The target is an S1C family serine protease from Alphaproteobacteria.

Target sequence: ILDDLARGRSPHPARPWLGVFAQEMENHVVVVGISPKGPAARAEIKPGDLILAVDGKPVSDLTEFYAVMWSLGEAGVTVPLKILREGDAFEVEVRSMDRNALLKKRRLN

Starting minibinder: SISDLTPEEQELYDEAVEYFEENREEIIKETGYEDLTPELFAEEVISFARADRLVNGSDAPEAYKEFLDYYFN

Predicted starting complex, target first:
């Protein structure tokens, strides 16, 4: 068995974290929560926004959303999102981060 | 919506519901989603786990641990 499985750790570098909580509603990915100190909050993503695409790839469920986002690279990668808000579609580039960096920052203080 | 859960995924779903019930206030605080339900939380966990399997080959217990680390720990 792989060493990472035996230790319960991921076998890959830190995955991109946006601080967005999304849900699948009728084949759409809808933002329903925003971590107040996360990248999505800083990029002014709002609850009610629909995420239509990640890096130009349409997404219609949460599995696709996560898989496409994590395929872009390691934490710190910029994640382009196509957003639908109140009938208007636009792109937002969100600089992802490693959530553990928030924990490490707190412990150093 | 989440469909066609495997037996392993059903166990994970049930564990996620229990985790939510035990940690409701912290989860709502961390997600910013006041109306989150145990069922919606569990569906998120399953969606995450399916993506983690696709990208990293994780099994369900490992994906659940990674979900918690990703959002809460």
């Amino acid at each position: 068995i792989l060493d990472d499985l035996a230790r319960g750790r991921s076998p890959h570098p830190a995955r991109p974290w946006l601080g967005v909580f999304a849900q699948e509603m009728e084949n759409h990915v809808v933002v329903v929560g925003i971590s107040p100190k996360g990248p999505a909050a800083r990029a002014e993503i709002k609850p009610g926004d629909l995420i239509l695409a990640v890096d130009g790839k349409p997404v219609s469920d949460l599995t696709e959303f996560y898989a496409v986002m994590w395929s872009l690279g390691e934490a710190g990668v910029t994640v382009p999102l196509k957003i639908l808000r109140e009938g208007d579609a636009f792109e937002v580039e969100v600089r992802s981060m490693d959530r553990n960096a928030l924990l490490k920052k707190r412990r150093l203080n | 919506s989440i469909s066609d859960l495997t037996p392993e995924e059903q166990e994970l779903y049930d564990e996620a519901v229990e985790y939510f019930e035990e940690n409701r206030e912290e989860i709502i605080k961390e997600t910013g989603y006041e109306d989150l339900t145990p069922e919606l939380f569990a569906e998120e966990v399953i969606s995450f786990a399916r993506a983690d399997r696709l990208v990293n080959g994780s099994d369900a217990p490992e994906a659940y641990k990674e979900f918690l680390d990703y959002y809460f720990n």

All structures and binding effects here are computed, not measured, and may be mistaken.

What happens to the starting binder, our first reference, with asparagine in place of Ala51 and proline in place of Glu66? Ala51 nestles among target Thr63, Tyr66, Ala67 and Trp70, while Glu66 forms a salt bridge with target Arg15.

Prediction: The pair is severely damaging, and no reliable binding arrangement emerges. Asparagine may crowd a tight site, and proline may disrupt the binder's third helix.

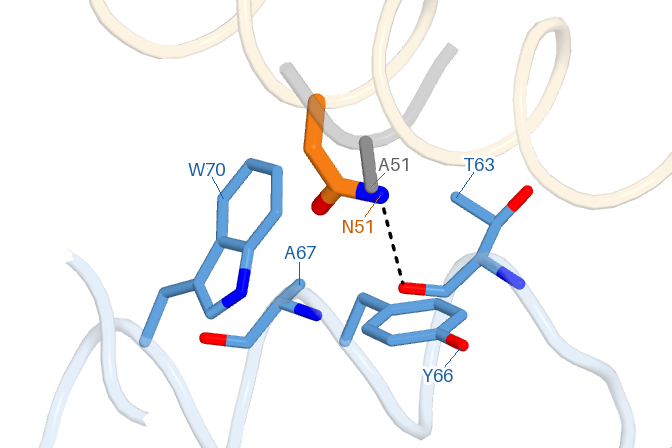
Asparagine (orange) in place of Ala51 (gray), with target Thr63, Tyr66, Ala67 and Trp70 in blue. In every panel, a dashed line is a polar contact in that particular model; the description keeps to bonds found in a majority of the models.

What about glutamate in place of Leu54 and alanine in place of Pro61? Leu54 grazes target Thr63; Pro61 has no consistent partner.

Prediction: This is advantageous and becomes the reference for subsequent rounds. Glu54 only brushes target Thr63 and Ala67, and Ala61 stays clear. The benefit may be indirect: binder Tyr33 now meets target Phe21, and binder Asp69 gains a backbone hydrogen bond with target Arg99.

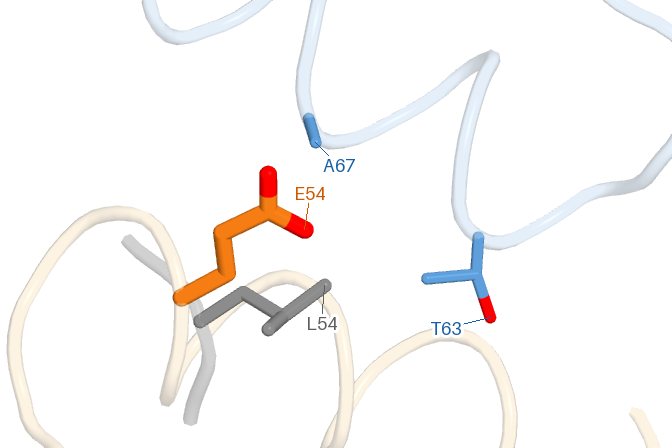
Glutamate in place of Leu54, beside target Thr63 and Ala67.

How does the binder fare with threonine in place of Leu36 and aspartate in place of Phe48? Leu36 rests on target Phe21, and Phe48 on target Tyr66 and Trp70.

Prediction: It is a much poorer predicted binder. Thr36 loses contact. Asp48 pairs with target Arg15 but leaves target Tyr66, and binder Glu66 loses its salt bridge. A charge probably substitutes poorly for hydrophobic packing.

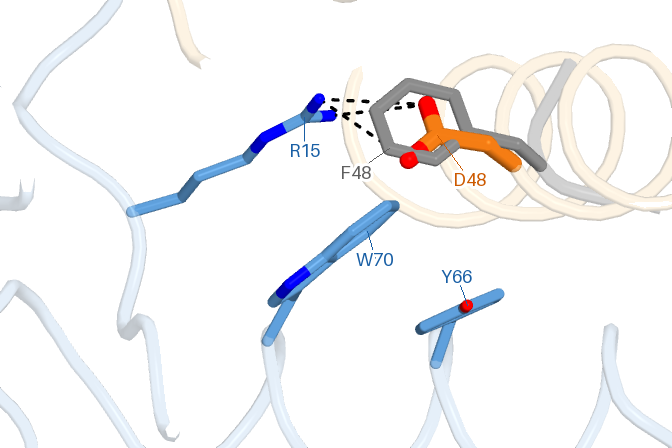
Aspartate in place of Phe48, with target Arg15, Tyr66 and Trp70.

What follows from arginine in place of Ser1 and glutamate in place of Tyr33? Ser1 makes a backbone hydrogen bond with target Glu24; Tyr33, in a loop, covers target Phe21, Gln23 and Val32.

Prediction: Together they are highly damaging. Arg1 loses the bond, and Glu33 merely skims target Val32 and Gly33, suggesting that this largely nonpolar patch misses the ring.

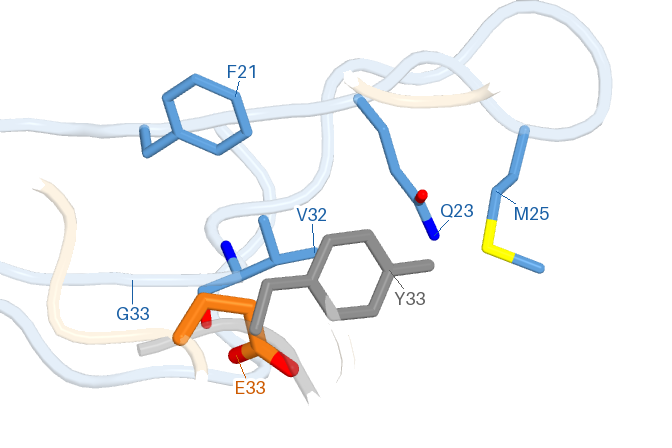
Glutamate in place of Tyr33, near target Phe21, Gln23 and Val32.

And glutamine in place of Glu66, with valine in place of Tyr70? Both originals touch target Arg15 from the third helix; Tyr70 also lies against target Trp17 and hydrogen-bonds to the backbone of target Pro16.

Prediction: A poorer predicted binder results. Gln66 keeps contact without the salt bridge, while Val70 hardly reaches the target loop. Either loss could be responsible.

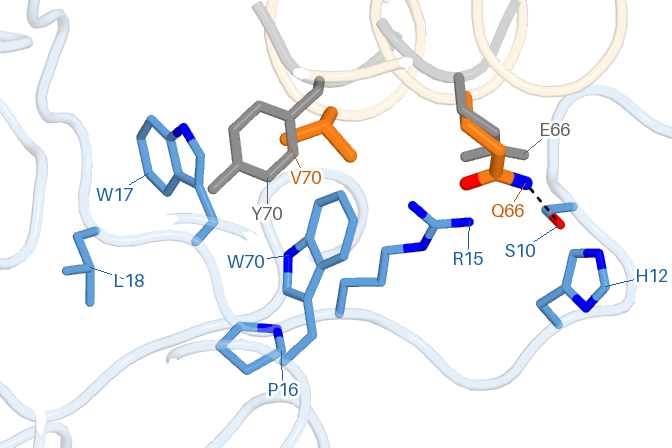
Valine in place of Tyr70 and glutamine in place of Glu66, with target Arg15, Pro16 and Trp17.

What comes of arginine in place of Leu40 and tryptophan in place of Phe48? On the second helix, Leu40 meets target Gln23, and Phe48 target Tyr66 and Trp70.

Prediction: This round is damaging, although Arg40 hydrogen-bonds to target Ala22 and Gln23, and Trp48 keeps both aromatic partners. Binder Tyr71 leaves target Phe21, so the added bulk may unsettle neighboring contacts.

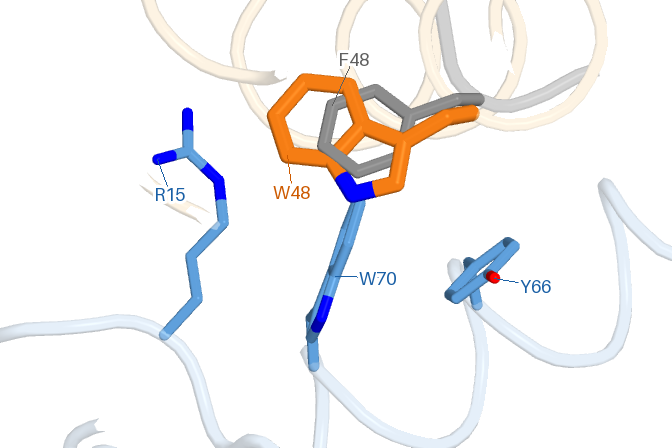
Tryptophan in place of Phe48, with target Arg15, Tyr66 and Trp70.

How about methionine in place of Thr31 and asparagine in place of Ser58? Thr31, on the first helix, touches target Phe21; loop residue Ser58 makes no lasting contact.

Prediction: The design is a better predicted binder, and both replacements carry forward. Met31 stays against target Phe21, and Asn58 brushes target Arg15. Flexible, nonpolar methionine plausibly suits the aromatic ring.

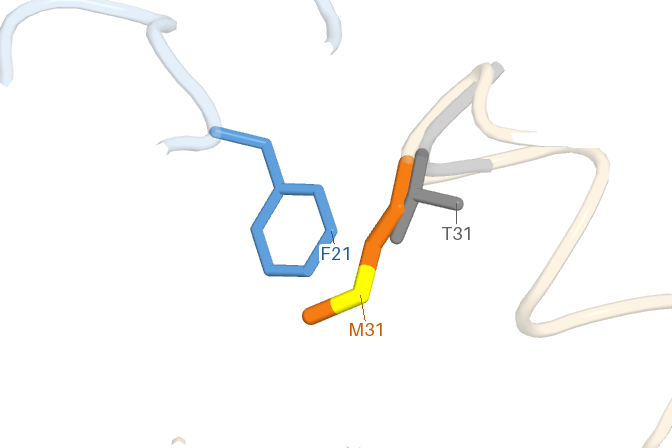
Methionine in place of Thr31, beside target Phe21.

What do glutamine in place of Val55 and histidine in place of Tyr70 do? Val55 contacts target Ala67 and Trp70; Tyr70 engages target Arg15, Pro16, Trp17 and Trp70.

Prediction: They are strongly damaging. Gln55 hydrogen-bonds to target Arg15, which loses its salt bridge with binder Glu66. His70 still touches the target loop but appears too short to preserve tyrosine's hydrogen bonding.

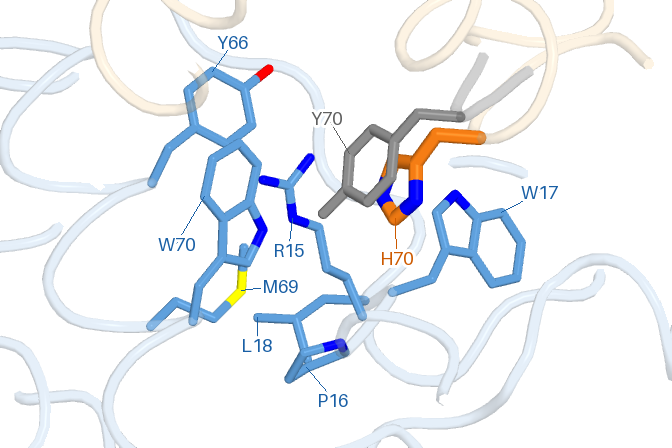
Histidine in place of Tyr70, with target Arg15, Pro16, Trp17 and Trp70.

What if there is tryptophan in place of both Leu36 and Lys65? Leu36 leans on target Phe21, while Lys65 has no regular contact.

Prediction: This is a far poorer predicted binder. Trp36 moves to target Gln23 and Val32, and Trp65 finds target Leu5. These contacts may not repay the cost of accommodating such large rings.

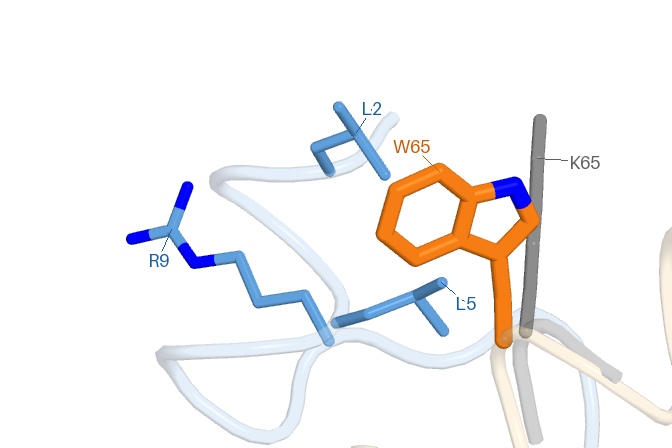
Tryptophan in place of Lys65, near target Leu2, Leu5 and Arg9.

Where do glutamine in place of Glu30 and leucine in place of Asp52 lead? The two acids form salt bridges with target Arg99 and Arg15, respectively.

Prediction: The combination is very damaging. Gln30 hydrogen-bonds to target Ser35 and Arg99, and Leu52 lies against target Arg15 and Trp70. Neutral contacts seem unable to replace charge pairing with these arginines.

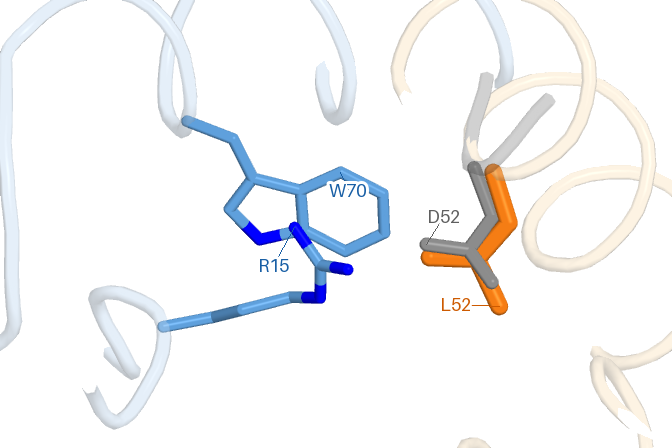
Leucine in place of Asp52, with target Arg15 and Trp70.

What is the effect of threonine in place of Met31 and tyrosine in place of Phe48? Met31 sits on target Phe21, and Phe48 on target Tyr66 and Trp70.

Prediction: It is heavily damaging. Both positions keep their partners and add hydrogen bonds, Thr31 through its backbone to target Ile34 and Tyr48 to target Arg15. Binder Asp69 loses its bond to target Arg99, but the contacts hardly explain so large a drop.

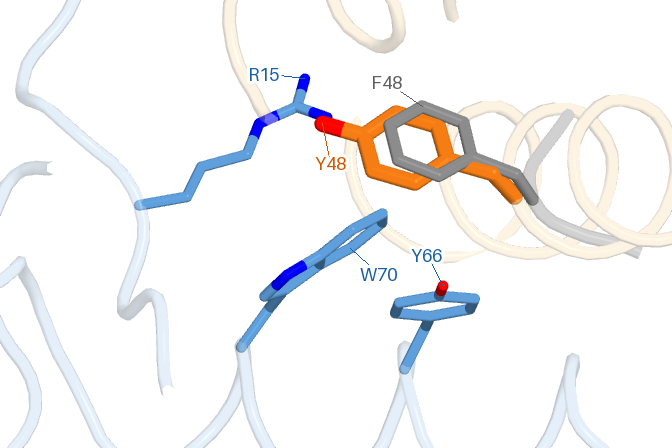
Tyrosine in place of Phe48, with target Arg15, Tyr66 and Trp70.

How do valine in place of Leu36 and glutamine in place of Arg50 compare with the reference? Leu36 contacts target Phe21; Arg50 just reaches target Thr63.

Prediction: They make a much poorer predicted binder. Gln50 gains a hydrogen bond to target Thr63, but binder positions 36 and 44 both leave target Phe21. Valine's branching near the backbone may fit the loop badly.

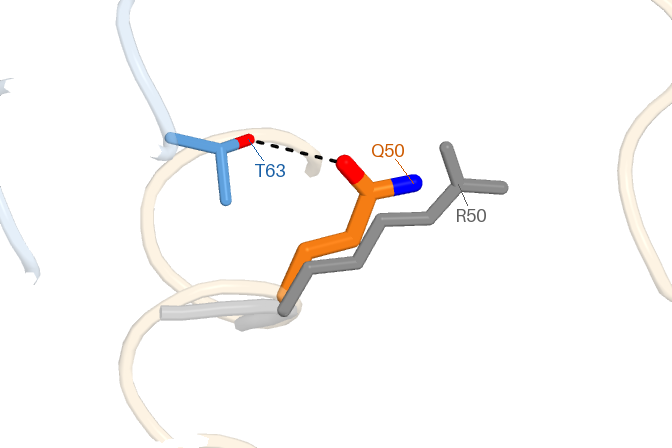
Glutamine in place of Arg50, beside target Thr63.

What about glutamine in place of Leu40 and valine in place of Glu44? Leu40 touches target Gln23, while Glu44 rests on target Phe21 and hydrogen-bonds to target Tyr66.

Prediction: The pair is advantageous and joins the reference. Gln40 only grazes target Gln23, and Val44 settles against target Leu62. Removing a charge from hydrophobic surroundings may outweigh the lost hydrogen bond.

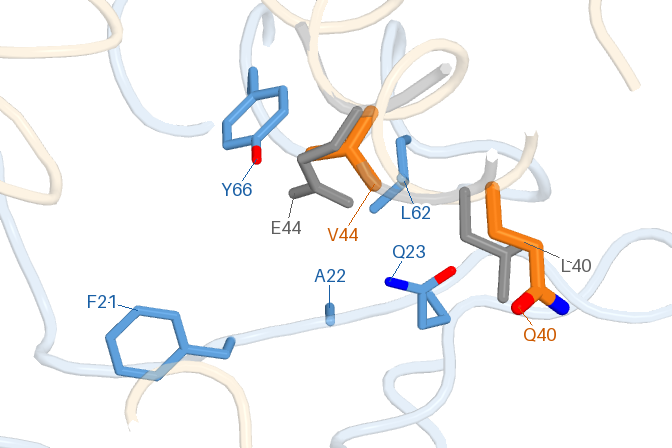
Valine in place of Glu44 and glutamine in place of Leu40, with target Phe21, Gln23, Leu62 and Tyr66.

And histidine in place of Ser1, with serine in place of Asn56? Ser1 has its backbone bond with target Glu24, and Asn56 lightly touches target Arg15.

Prediction: These replacements are damaging. His1 loses that bond. Ser56 hydrogen-bonds to target Arg15, perhaps competing with binder Glu66, whose salt bridge disappears.

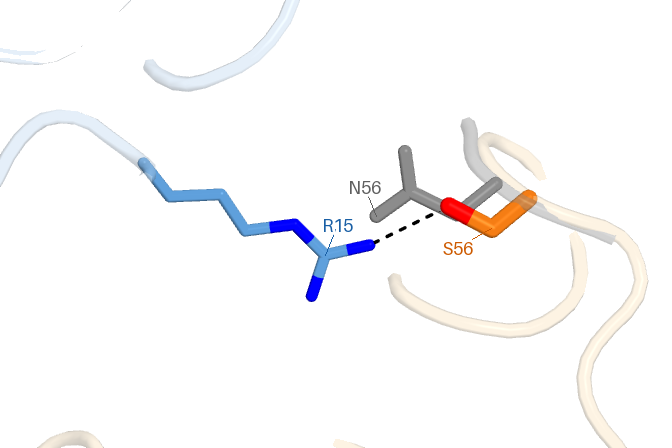
Serine in place of Asn56, beside target Arg15.

What happens with isoleucine in place of Ala51 and leucine in place of Phe72? Ala51 faces the target helix spanning Thr63 to Trp70; Phe72 skims target Arg99.

Prediction: A far poorer predicted binder emerges. Leu72 gains a backbone bond with target Arg99, but Ile51 trades target Ala67 and Trp70 for Leu62, and binder Ser47 loses its hold. Isoleucine probably wedges the helices apart.

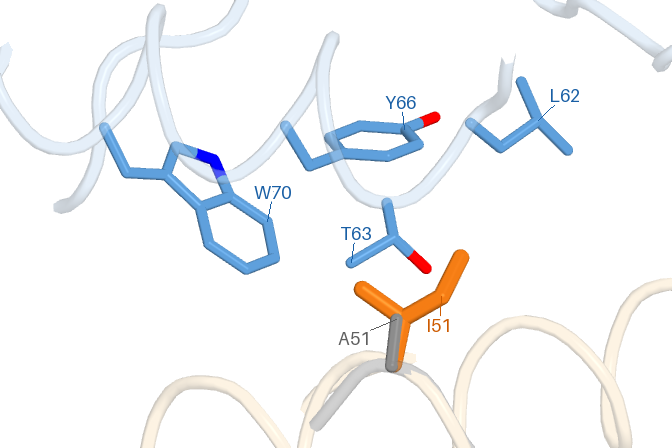
Isoleucine in place of Ala51, with the old binder overlaid on the new pose, near target Leu62, Thr63 and Tyr66.

How does serine in place of both Val44 and Ala51 fare? Val44 touches target Leu62, and Ala51 target Thr63, Tyr66, Ala67 and Trp70.

Prediction: It is strongly damaging. Ser44 hydrogen-bonds to target Gln23; Ser51 bonds to the backbone of target Thr63 but loses target Ala67 and Trp70. Even small hydroxyl groups seem ill suited to this nonpolar surface.

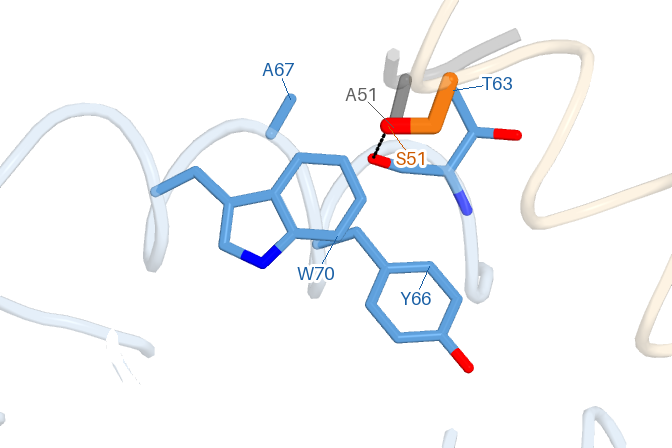
Serine in place of Ala51, with target Thr63, Tyr66, Ala67 and Trp70.

What follows from isoleucine in place of Leu36 and leucine in place of Tyr70? Leu36 now only brushes target Gln23, while Tyr70 holds target Arg15, Pro16 and Trp17.

Prediction: This is a much poorer predicted binder. Ile36 has no stable contact, and Leu70 scarcely touches the target loop, likely for want of tyrosine's ring and hydroxyl.

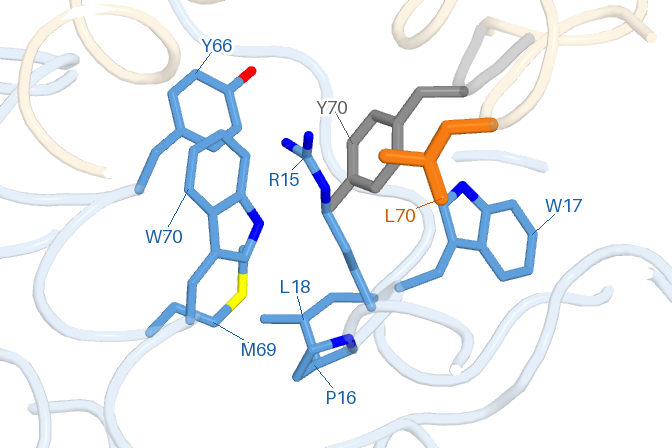
Leucine in place of Tyr70, with target Arg15, Pro16 and Trp17.

What comes of asparagine in place of Asp35 and valine in place of Ala51? Loop residue Asp35 has no steady partner; Ala51 sits against the target helix around Tyr66.

Prediction: The round is severely damaging. Asn35 stays clear, the binder shifts, and Val51 loses target Ala67 and Trp70. Binder Ser47 lets go too, again suggesting crowding.

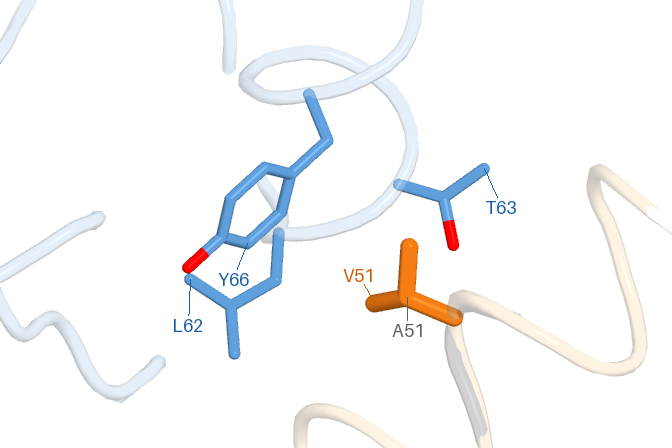
Valine in place of Ala51, with the old binder overlaid on the new pose, near target Leu62, Thr63 and Tyr66.

How about alanine in place of Val55 and glutamate in place of Asp69? Val55 meets target Ala67, and Asp69 makes a backbone hydrogen bond with target Arg99.

Prediction: Together they are highly damaging. Ala55 loses contact, Glu69 only grazes target Arg99 and Asn100, and binder Asn73 also loses its bond to that arginine. These modest changes may loosen both the second and third helices from the target.

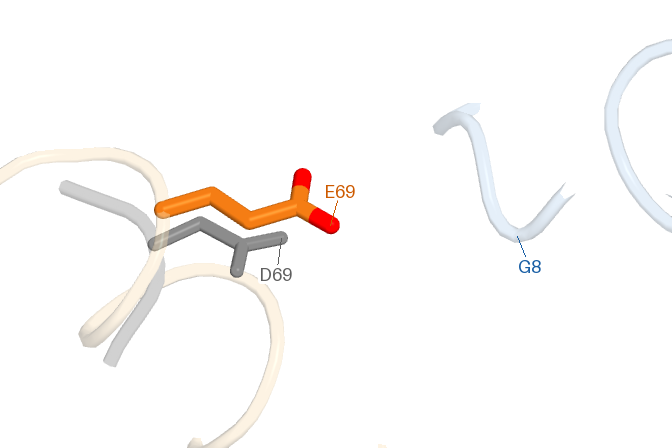
Glutamate in place of Asp69, with target Gly8.

The best design, a far better predicted binder than the start, carries Met31, Gln40, Val44, Glu54, Asn58 and Ala61: SISDLTPEEQELYDEAVEYFEENREEIIKEMGYEDLTPEQFAEVVISFARADREVNGNDAAEAYKEFLDYYFN

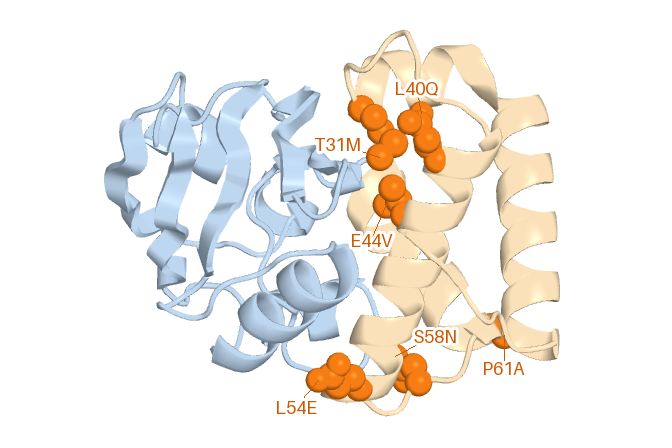
The final complex, with the target pale blue, the binder pale orange and side chains that differ from the start as orange spheres.

Because replacements came in pairs, each position's preference is an inference. On the binder's second helix, the predictions favor a close, mostly nonpolar fit: Val44 and Ser47 against target Leu62, Phe48 against target Tyr66 and Trp70, tiny Ala51 where the helices meet, and Val55 against target Ala67. Binder Met31 and Tyr33 add hydrophobic cover over the target's strands.

Around that core, they favor acidic Asp52 and Glu66 facing target Arg15, Tyr70 offering a ring and hydroxyl to the target's Arg15 to Trp17 loop, and Tyr71 bridging target Phe21 and Tyr66. Backbone hydrogen bonds tie the binder's ends to target Glu24 and Arg99.

The predictions argue against enlarging binder Ala51, exchanging Phe48 or Tyr70 even for other aromatics, replacing Leu36, or neutralizing the acids that face target arginines. Extra hydrogen bonds often appear in poorer predicted binders, so they are no reason to give up packing or a salt bridge.